# Nanobody variants against a Rieske domain-containing protein from Cytophagales

The starting design is a 118-residue nanobody that sits against the strands and a neighboring helix of its target, a Rieske domain-containing protein from Cytophagales. Every structure and binding outcome here is a computed prediction rather than a measurement.

Target sequence: MKTFTLGQSREQVMALIPDRGIKLVQLGTVKICVSRLGNEFFAFETLCPHQKTPLHQGQVTGLAEVICPLHHFRFDLHTGQVRSGNCAELKVYKNLLCEEGLQIFI

Starting nanobody: EVQLVESGGGLVQPGGSLTLSCAASGFTSSFDLMAWYRQAPGKKRELVAGIFSDGIIDYMDSVKGRFTISRDNAKNSVYLQMNSLRAEDTAVYYCAAIRSGPDAKTYWGQGTLVTVSS

Predicted complex (target, then binder):
Amino acid sequence: MKTFTLGQSREQVMALIPDRGIKLVQLGTVKICVSRLGNEFFAFETLCPHQKTPLHQGQVTGLAEVICPLHHFRFDLHTGQVRSGNCAELKVYKNLLCEEGLQIFI
Amino acid sequence: EVQLVESGGGLVQPGGSLTLSCAASGFTSSFDLMAWYRQAPGKKRELVAGIFSDGIIDYMDSVKGRFTISRDNAKNSVYLQMNSLRAEDTAVYYCAAIRSGPDAKTYWGQGTLVTVSS
């Protein structure tokens, strides 16, 4: 496990990641996607498991899913499970929104 | 009110073992992470080991295979078994309980000193 903190405060992170937004974030030597739905954050791998399409170009639904922009496969953001499509699960990472920012565990 | 009290620190030789304990009061299973952090002089506090609310356990890379975190819900206690201790493990160790979200709060114990010295 490696632990990273995105941002310098809870408020800064909320501003950096718009509601239903997806941002590509560099953490040390690894890149990930970070998205938000309301007050809940999600961290996941950058490329769609199906055909490696960049997921930061996709969409987040109100049901906590990310939709790949190419074939509209849907992945559960809590578990990475495929909700629509036929491919490998999405790799998701634990995160905690703390006073000092968003802690991400890789 | 949530209170966390650590114990079990001390002086130990390299290769030795220690067990740290964290007694919690006012504590429930509603926290998102129960964890051990450590802080060496002049360094930032870093996460050593954690038990997430879903039961997943994870360790920082340098302690994996040497340290074991565990929880006893009946005693409201969290433990850190530290084996094969090295000089770089010297630090003040803190128990922490973390509630995530818009009302995020981290509860810290007072810390317990672990010194690994040859």

Residues are numbered sequentially along each chain, without an antibody numbering scheme. At the center, binder L33, L47 and F52 cover a hydrophobic patch formed by target L96 and F105. In CDR2, D54 makes a salt bridge with target K94, which I56 also touches. Binder D58, Y59 and D61 gather around target M1. In CDR3, S100 and G101 hydrogen-bond to the backbone of target L97, P102 meets target R10 and N39, and A104 rests against target C98.

## D58M, Y59M and D103E

Predicted affinity falls sharply with these three substitutions. Originally, binder D58 lies against target M1, Y59 shares a backbone hydrogen bond with it, and D103 grazes target R10. The variant cannot be placed reliably, and no single substitution can be blamed.

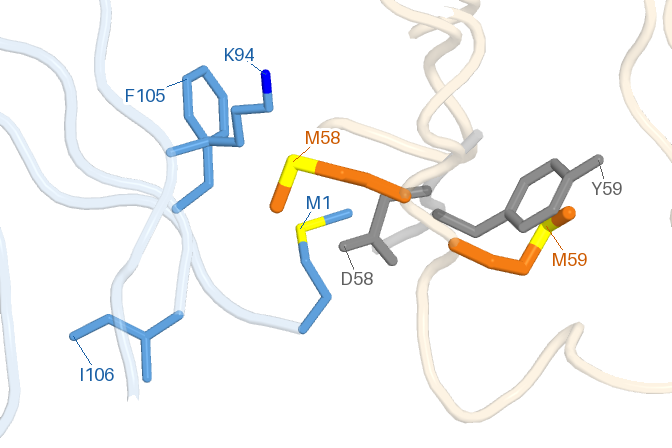
Binder D58M and Y59M near target M1, K94 and F105, with old side chains gray, new ones orange and target residues blue. Dashes in these pictures mark polar contacts in a single prediction; the text goes by what most predictions agree on, which may be fewer bonds.

## D58N

This variant greatly underperforms the starting design in silico. Asparagine keeps the size of the aspartate beside target M1 but removes its charge, and no dependable pose results. The charge may help hold so small a side chain near the target's amino terminus.

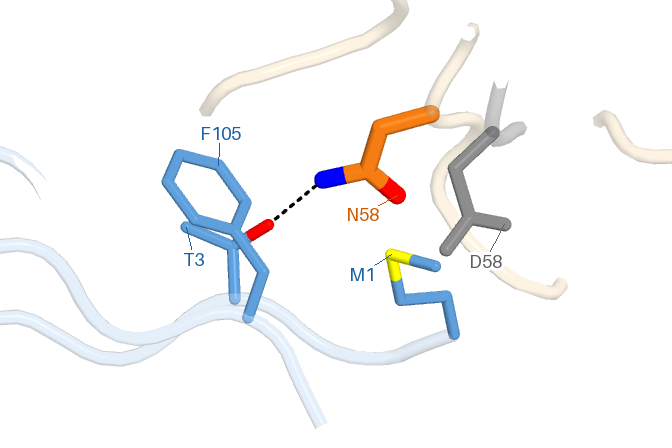
Binder D58N beside target M1, T3 and F105.

## S100Y

The calculation strongly disfavors tyrosine at this CDR3 position. Binder S100 touches target L96 and hydrogen-bonds to the L97 backbone. A ring probably cannot fit so close to the strand, though there is no reliable pose to confirm it.

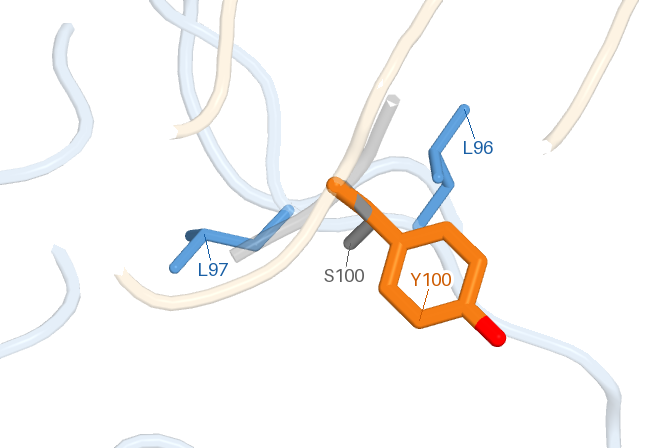
Binder S100Y beside target L96 and L97.

## D58Y

D58Y is predicted to improve binding and is carried forward. Where aspartate touches only target M1, tyrosine spans M1, T3 and F105. The broader packing plausibly outweighs the missing charge and two lost contacts, binder L33 with target F105 and binder L47 with target M1.

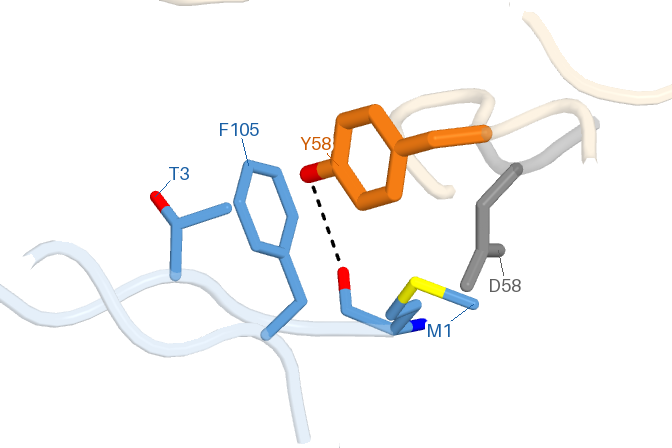
Binder D58Y with target M1, T3 and F105.

## F52W

Enlarging this CDR2 ring makes predicted affinity fall far below that of the best design so far. Binder F52 fits against target K94, L96 and F105, whereas the tryptophan variant has no trustworthy pose. This central site may lack room for a fused ring.

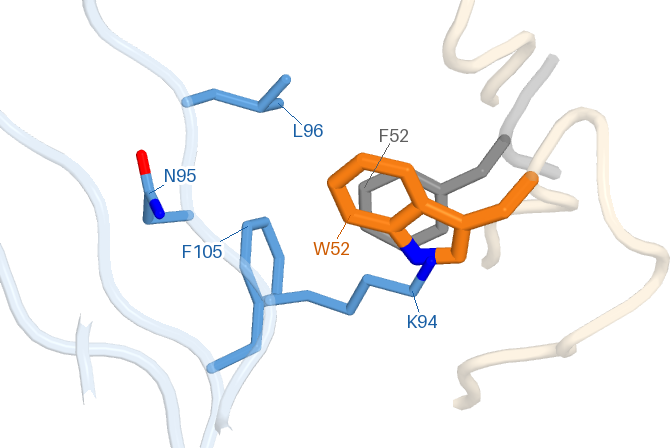
Binder F52W among target K94, L96 and F105.

## L33Y

Tyrosine at this CDR1 position underperforms in silico. It extends leucine's contact with target L96 to include F105, but binder L47 loses F105 and binder Y58 loses target T3. The new side chain may displace its neighbors, or its hydroxyl may sit poorly on a nonpolar patch.

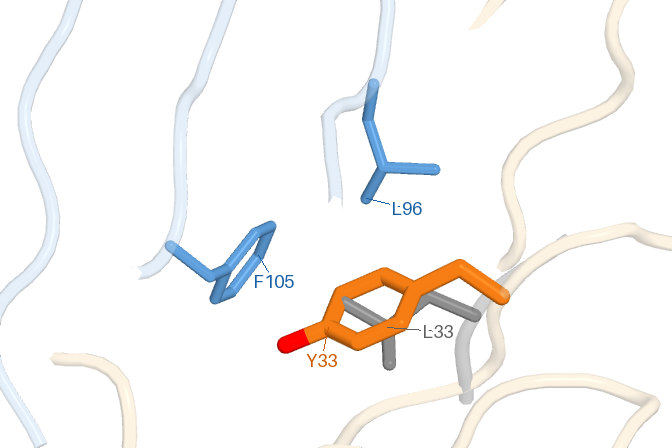
Binder L33Y facing target L96 and F105.

## D54S

D54S is predicted to impair binding. The salt bridge to target K94 disappears, and serine makes no lasting contact in its place. Binder S100 also loses its hydrogen bond to target L97. New contacts, from binder L47 to target T3 and from binder T106 to target E99 and E100, apparently do not compensate.

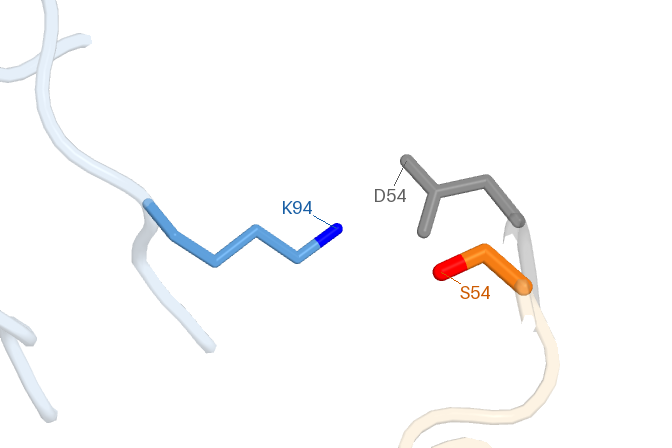
Binder D54S next to target K94.

## S100I, G101V and K105I

Together these CDR3 substitutions are heavily disfavored by the calculation. Binder S100 and G101 hold the backbone of target L97, while K105 only brushes target E99. Branched side chains could crowd that close approach, but the variant has no reliable pose and the three effects cannot be separated.

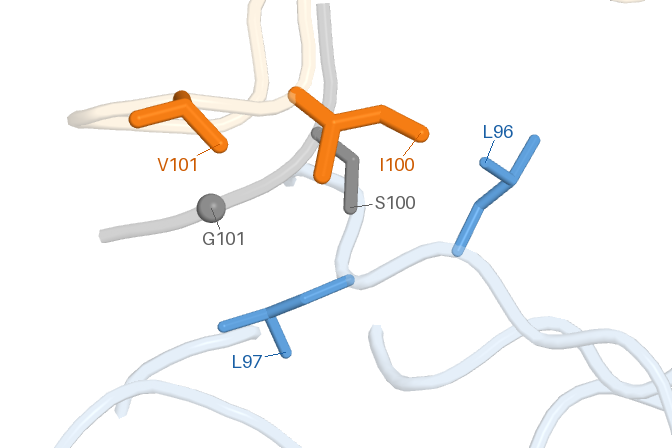
Binder S100I and G101V laid onto the earlier design's pose, beside target L96 and L97.

## Y58H

Predicted affinity falls with histidine at position 58. It keeps tyrosine's contacts with target M1 and F105 but replaces packing on T3 with a hydrogen bond, and binder L33 regains F105. The larger, less polar ring seems to suit this surface better.

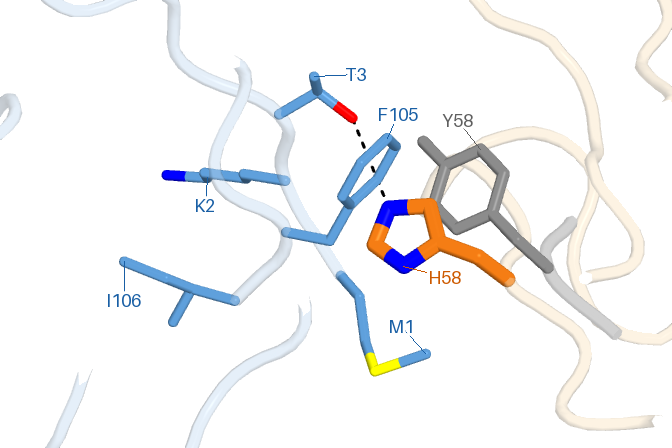
Binder Y58H near target M1, T3 and F105.

## Y59M, I98F and T106K

This combination underperforms in silico by a wide margin. The original binder residues make only glancing contacts: Y59 with target M1, I98 with target L96 and C98, and T106 with target E99. Those contacts do not explain the loss, and the variant gives no dependable pose.

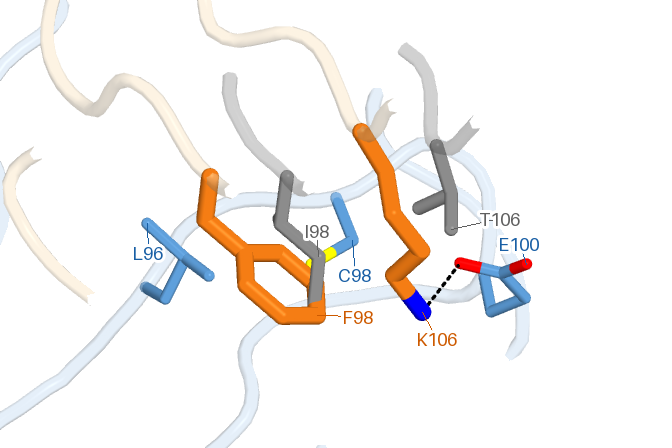
Binder I98F and T106K near target L96, C98 and E100.

## Y59H

Predicted affinity is essentially unchanged by Y59H, which is not kept. Both side chains only skim target M1, suggesting that this one contributes little once binder Y58 is present.

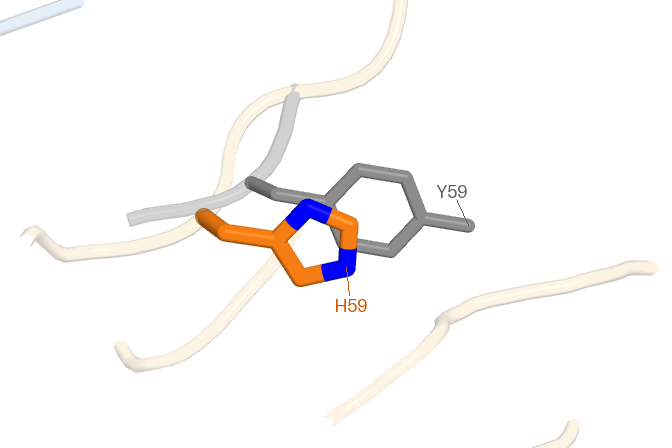
Binder Y59H, with no target residue close enough to draw.

## Y58T, G101M and K105H

These substitutions are predicted to impair binding severely. They remove the ring covering target M1, T3 and F105, add a side chain where glycine meets target L97, and alter a marginal contact with target E99. Either of the first two could be costly, but no credible pose is available to distinguish them.

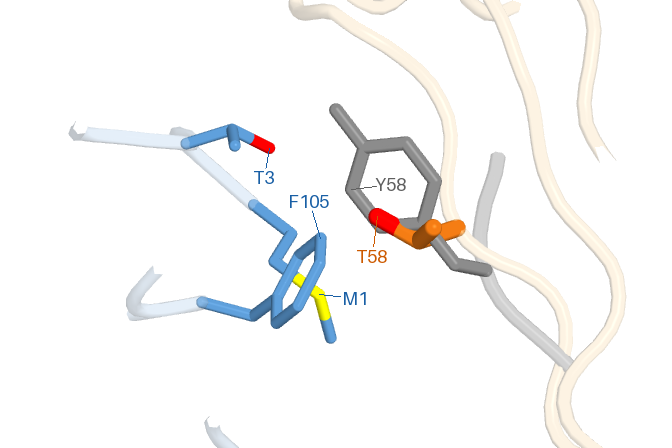
Binder Y58T beside target M1, T3 and F105.

## K105R

The calculation is about neutral on K105R, so lysine stays. Binder K105 scarcely reaches target E99, and arginine keeps the charge without any steady contact, as expected at the rim of an interface.

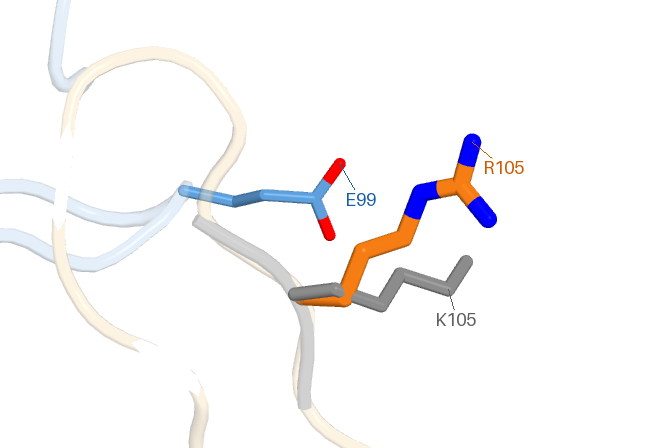
Binder K105R near target E99.

## I56N

Asparagine at this CDR2 position is disfavored by the calculation. Like isoleucine, it lies against target K94, and binder T106 gains a backbone hydrogen bond to target E99. The contacts alone do not explain the decline; an amide may be a poorer partner for the lysine's hydrocarbon stem.

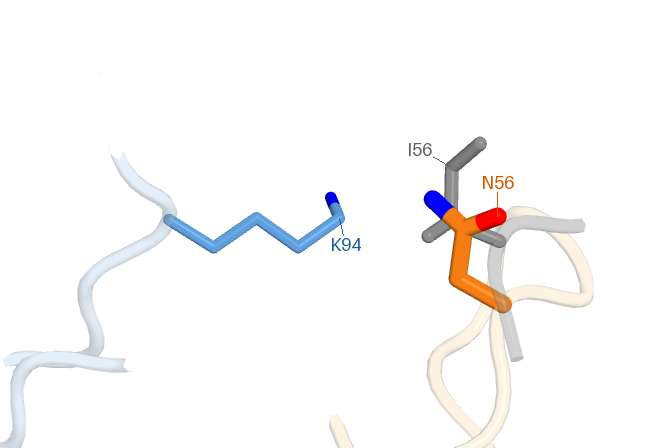
Binder I56N against target K94.

## I56T

This variant performs about as well in silico as the best design so far, which keeps isoleucine. Threonine also touches target K94. Unlike asparagine, it retains a branched beta carbon and a methyl group, which may be enough here.

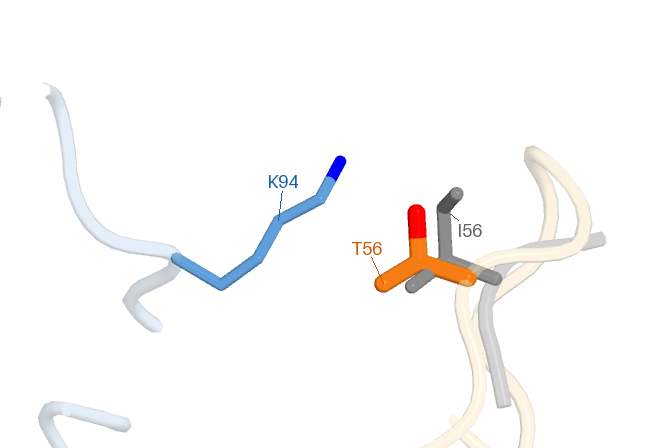
Binder I56T against target K94.

## A104G

Predicted affinity rises greatly with A104G, which joins D58Y in the best design so far. Glycine gives up alanine's contact with target C98 but keeps the backbone hydrogen bond to target R10. Binder G101 gains its own backbone bond to R10, and binder I98 settles onto target L96. Losing the methyl group probably lets CDR3 adopt a closer-fitting shape.

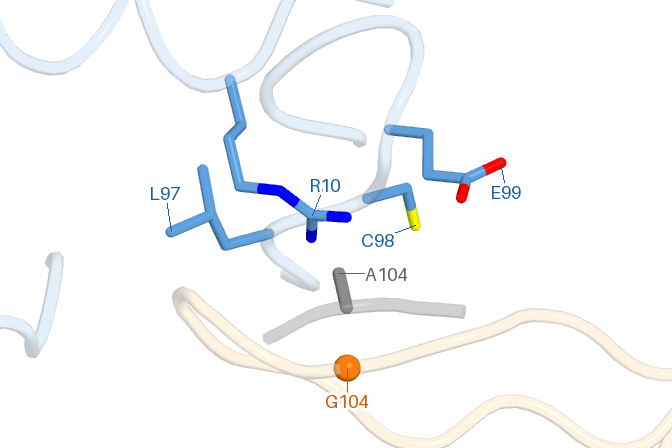
Binder A104G near target R10, L97 and C98.

## L33F, I57L and D103S

This variant outperforms the best design so far in silico, and all three substitutions are carried forward. Binder F33 covers target L96 and F105, as leucine does in the preceding design. Position 57 still only grazes target M1, and S103 brushes target R10 where aspartate has no steady contact. Binder P102 gains target M14, while binder D61 loses its hydrogen bond to target M1.

Phenylalanine may fill the hydrophobic patch without the burden of tyrosine's hydroxyl, but no variant isolates it, so the credit belongs to the set.

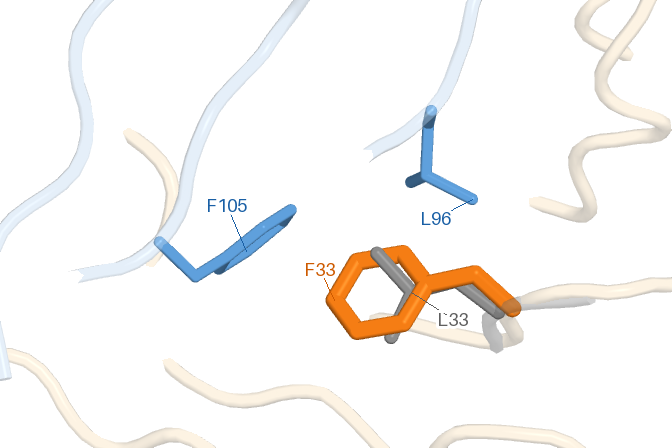
Binder L33F facing target L96 and F105.

## G101W

G101W sends predicted affinity steeply down. Tryptophan lies against target R10 and N39, but glycine's backbone hydrogen bonds to target R10 and L97 are gone. Binder P102 loses target M14 and N39, and binder S100 shifts its packing from target L96 to L97. The bulk appears to unseat the loop, despite new contacts from binder I98 to target C98 and binder S103 to target R10.

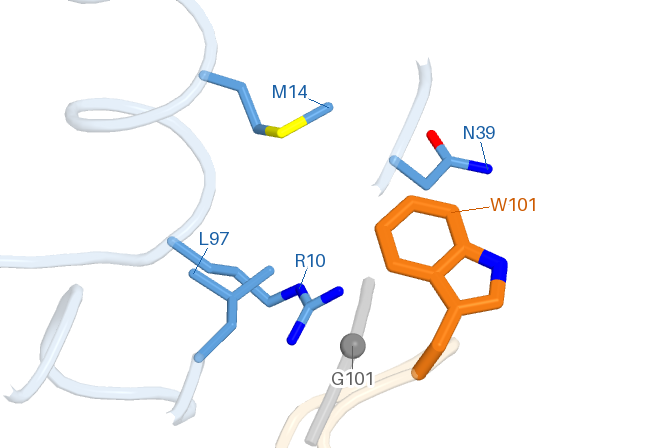
Binder G101W among target R10, M14, N39 and L97.

## The design with L33F, I57L, D58Y, D103S and A104G

The best design overall carries these five substitutions. It far outperforms the starting design in silico, and its interface is predicted with confidence.

Final nanobody: EVQLVESGGGLVQPGGSLTLSCAASGFTSSFDFMAWYRQAPGKKRELVAGIFSDGILYYMDSVKGRFTISRDNAKNSVYLQMNSLRAEDTAVYYCAAIRSGPSGKTYWGQGTLVTVSS

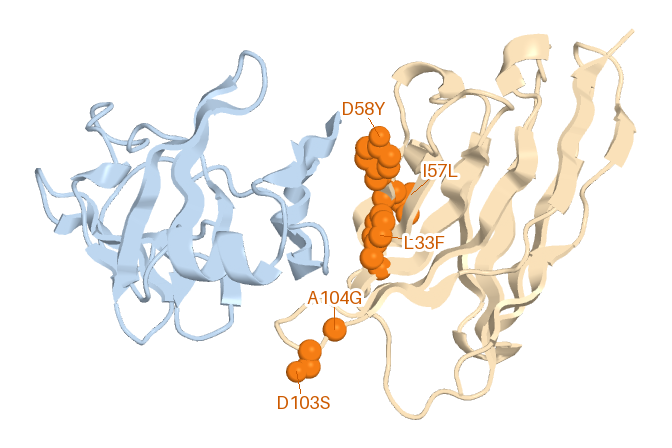
The final complex, with the target pale blue, the binder pale orange and side chains that differ from the start as orange spheres.

## What this target wants from a binder

The predictions favor aromatic cover over the target's strands: binder F33 and F52 on target L96 and F105, and binder Y58 across target M1, T3 and F105. Target K94 is best served by aspartate at binder position 54, with isoleucine or threonine at 56. In CDR3, they favor a compact S100, G101, P102 and G104, which hydrogen-bond to target L97 and R10 largely through the backbone. Binder positions 59 and 105 tolerate the conservative substitutions tried alone.

The predictions argue against bulk at binder positions 100 and 101, tryptophan at 52, tyrosine at 33, asparagine at 56, smaller polar residues at 58 and loss of the salt bridge at 54. Overall, they favor well-fitted rings on the hydrophobic patch and small residues where the two backbones meet.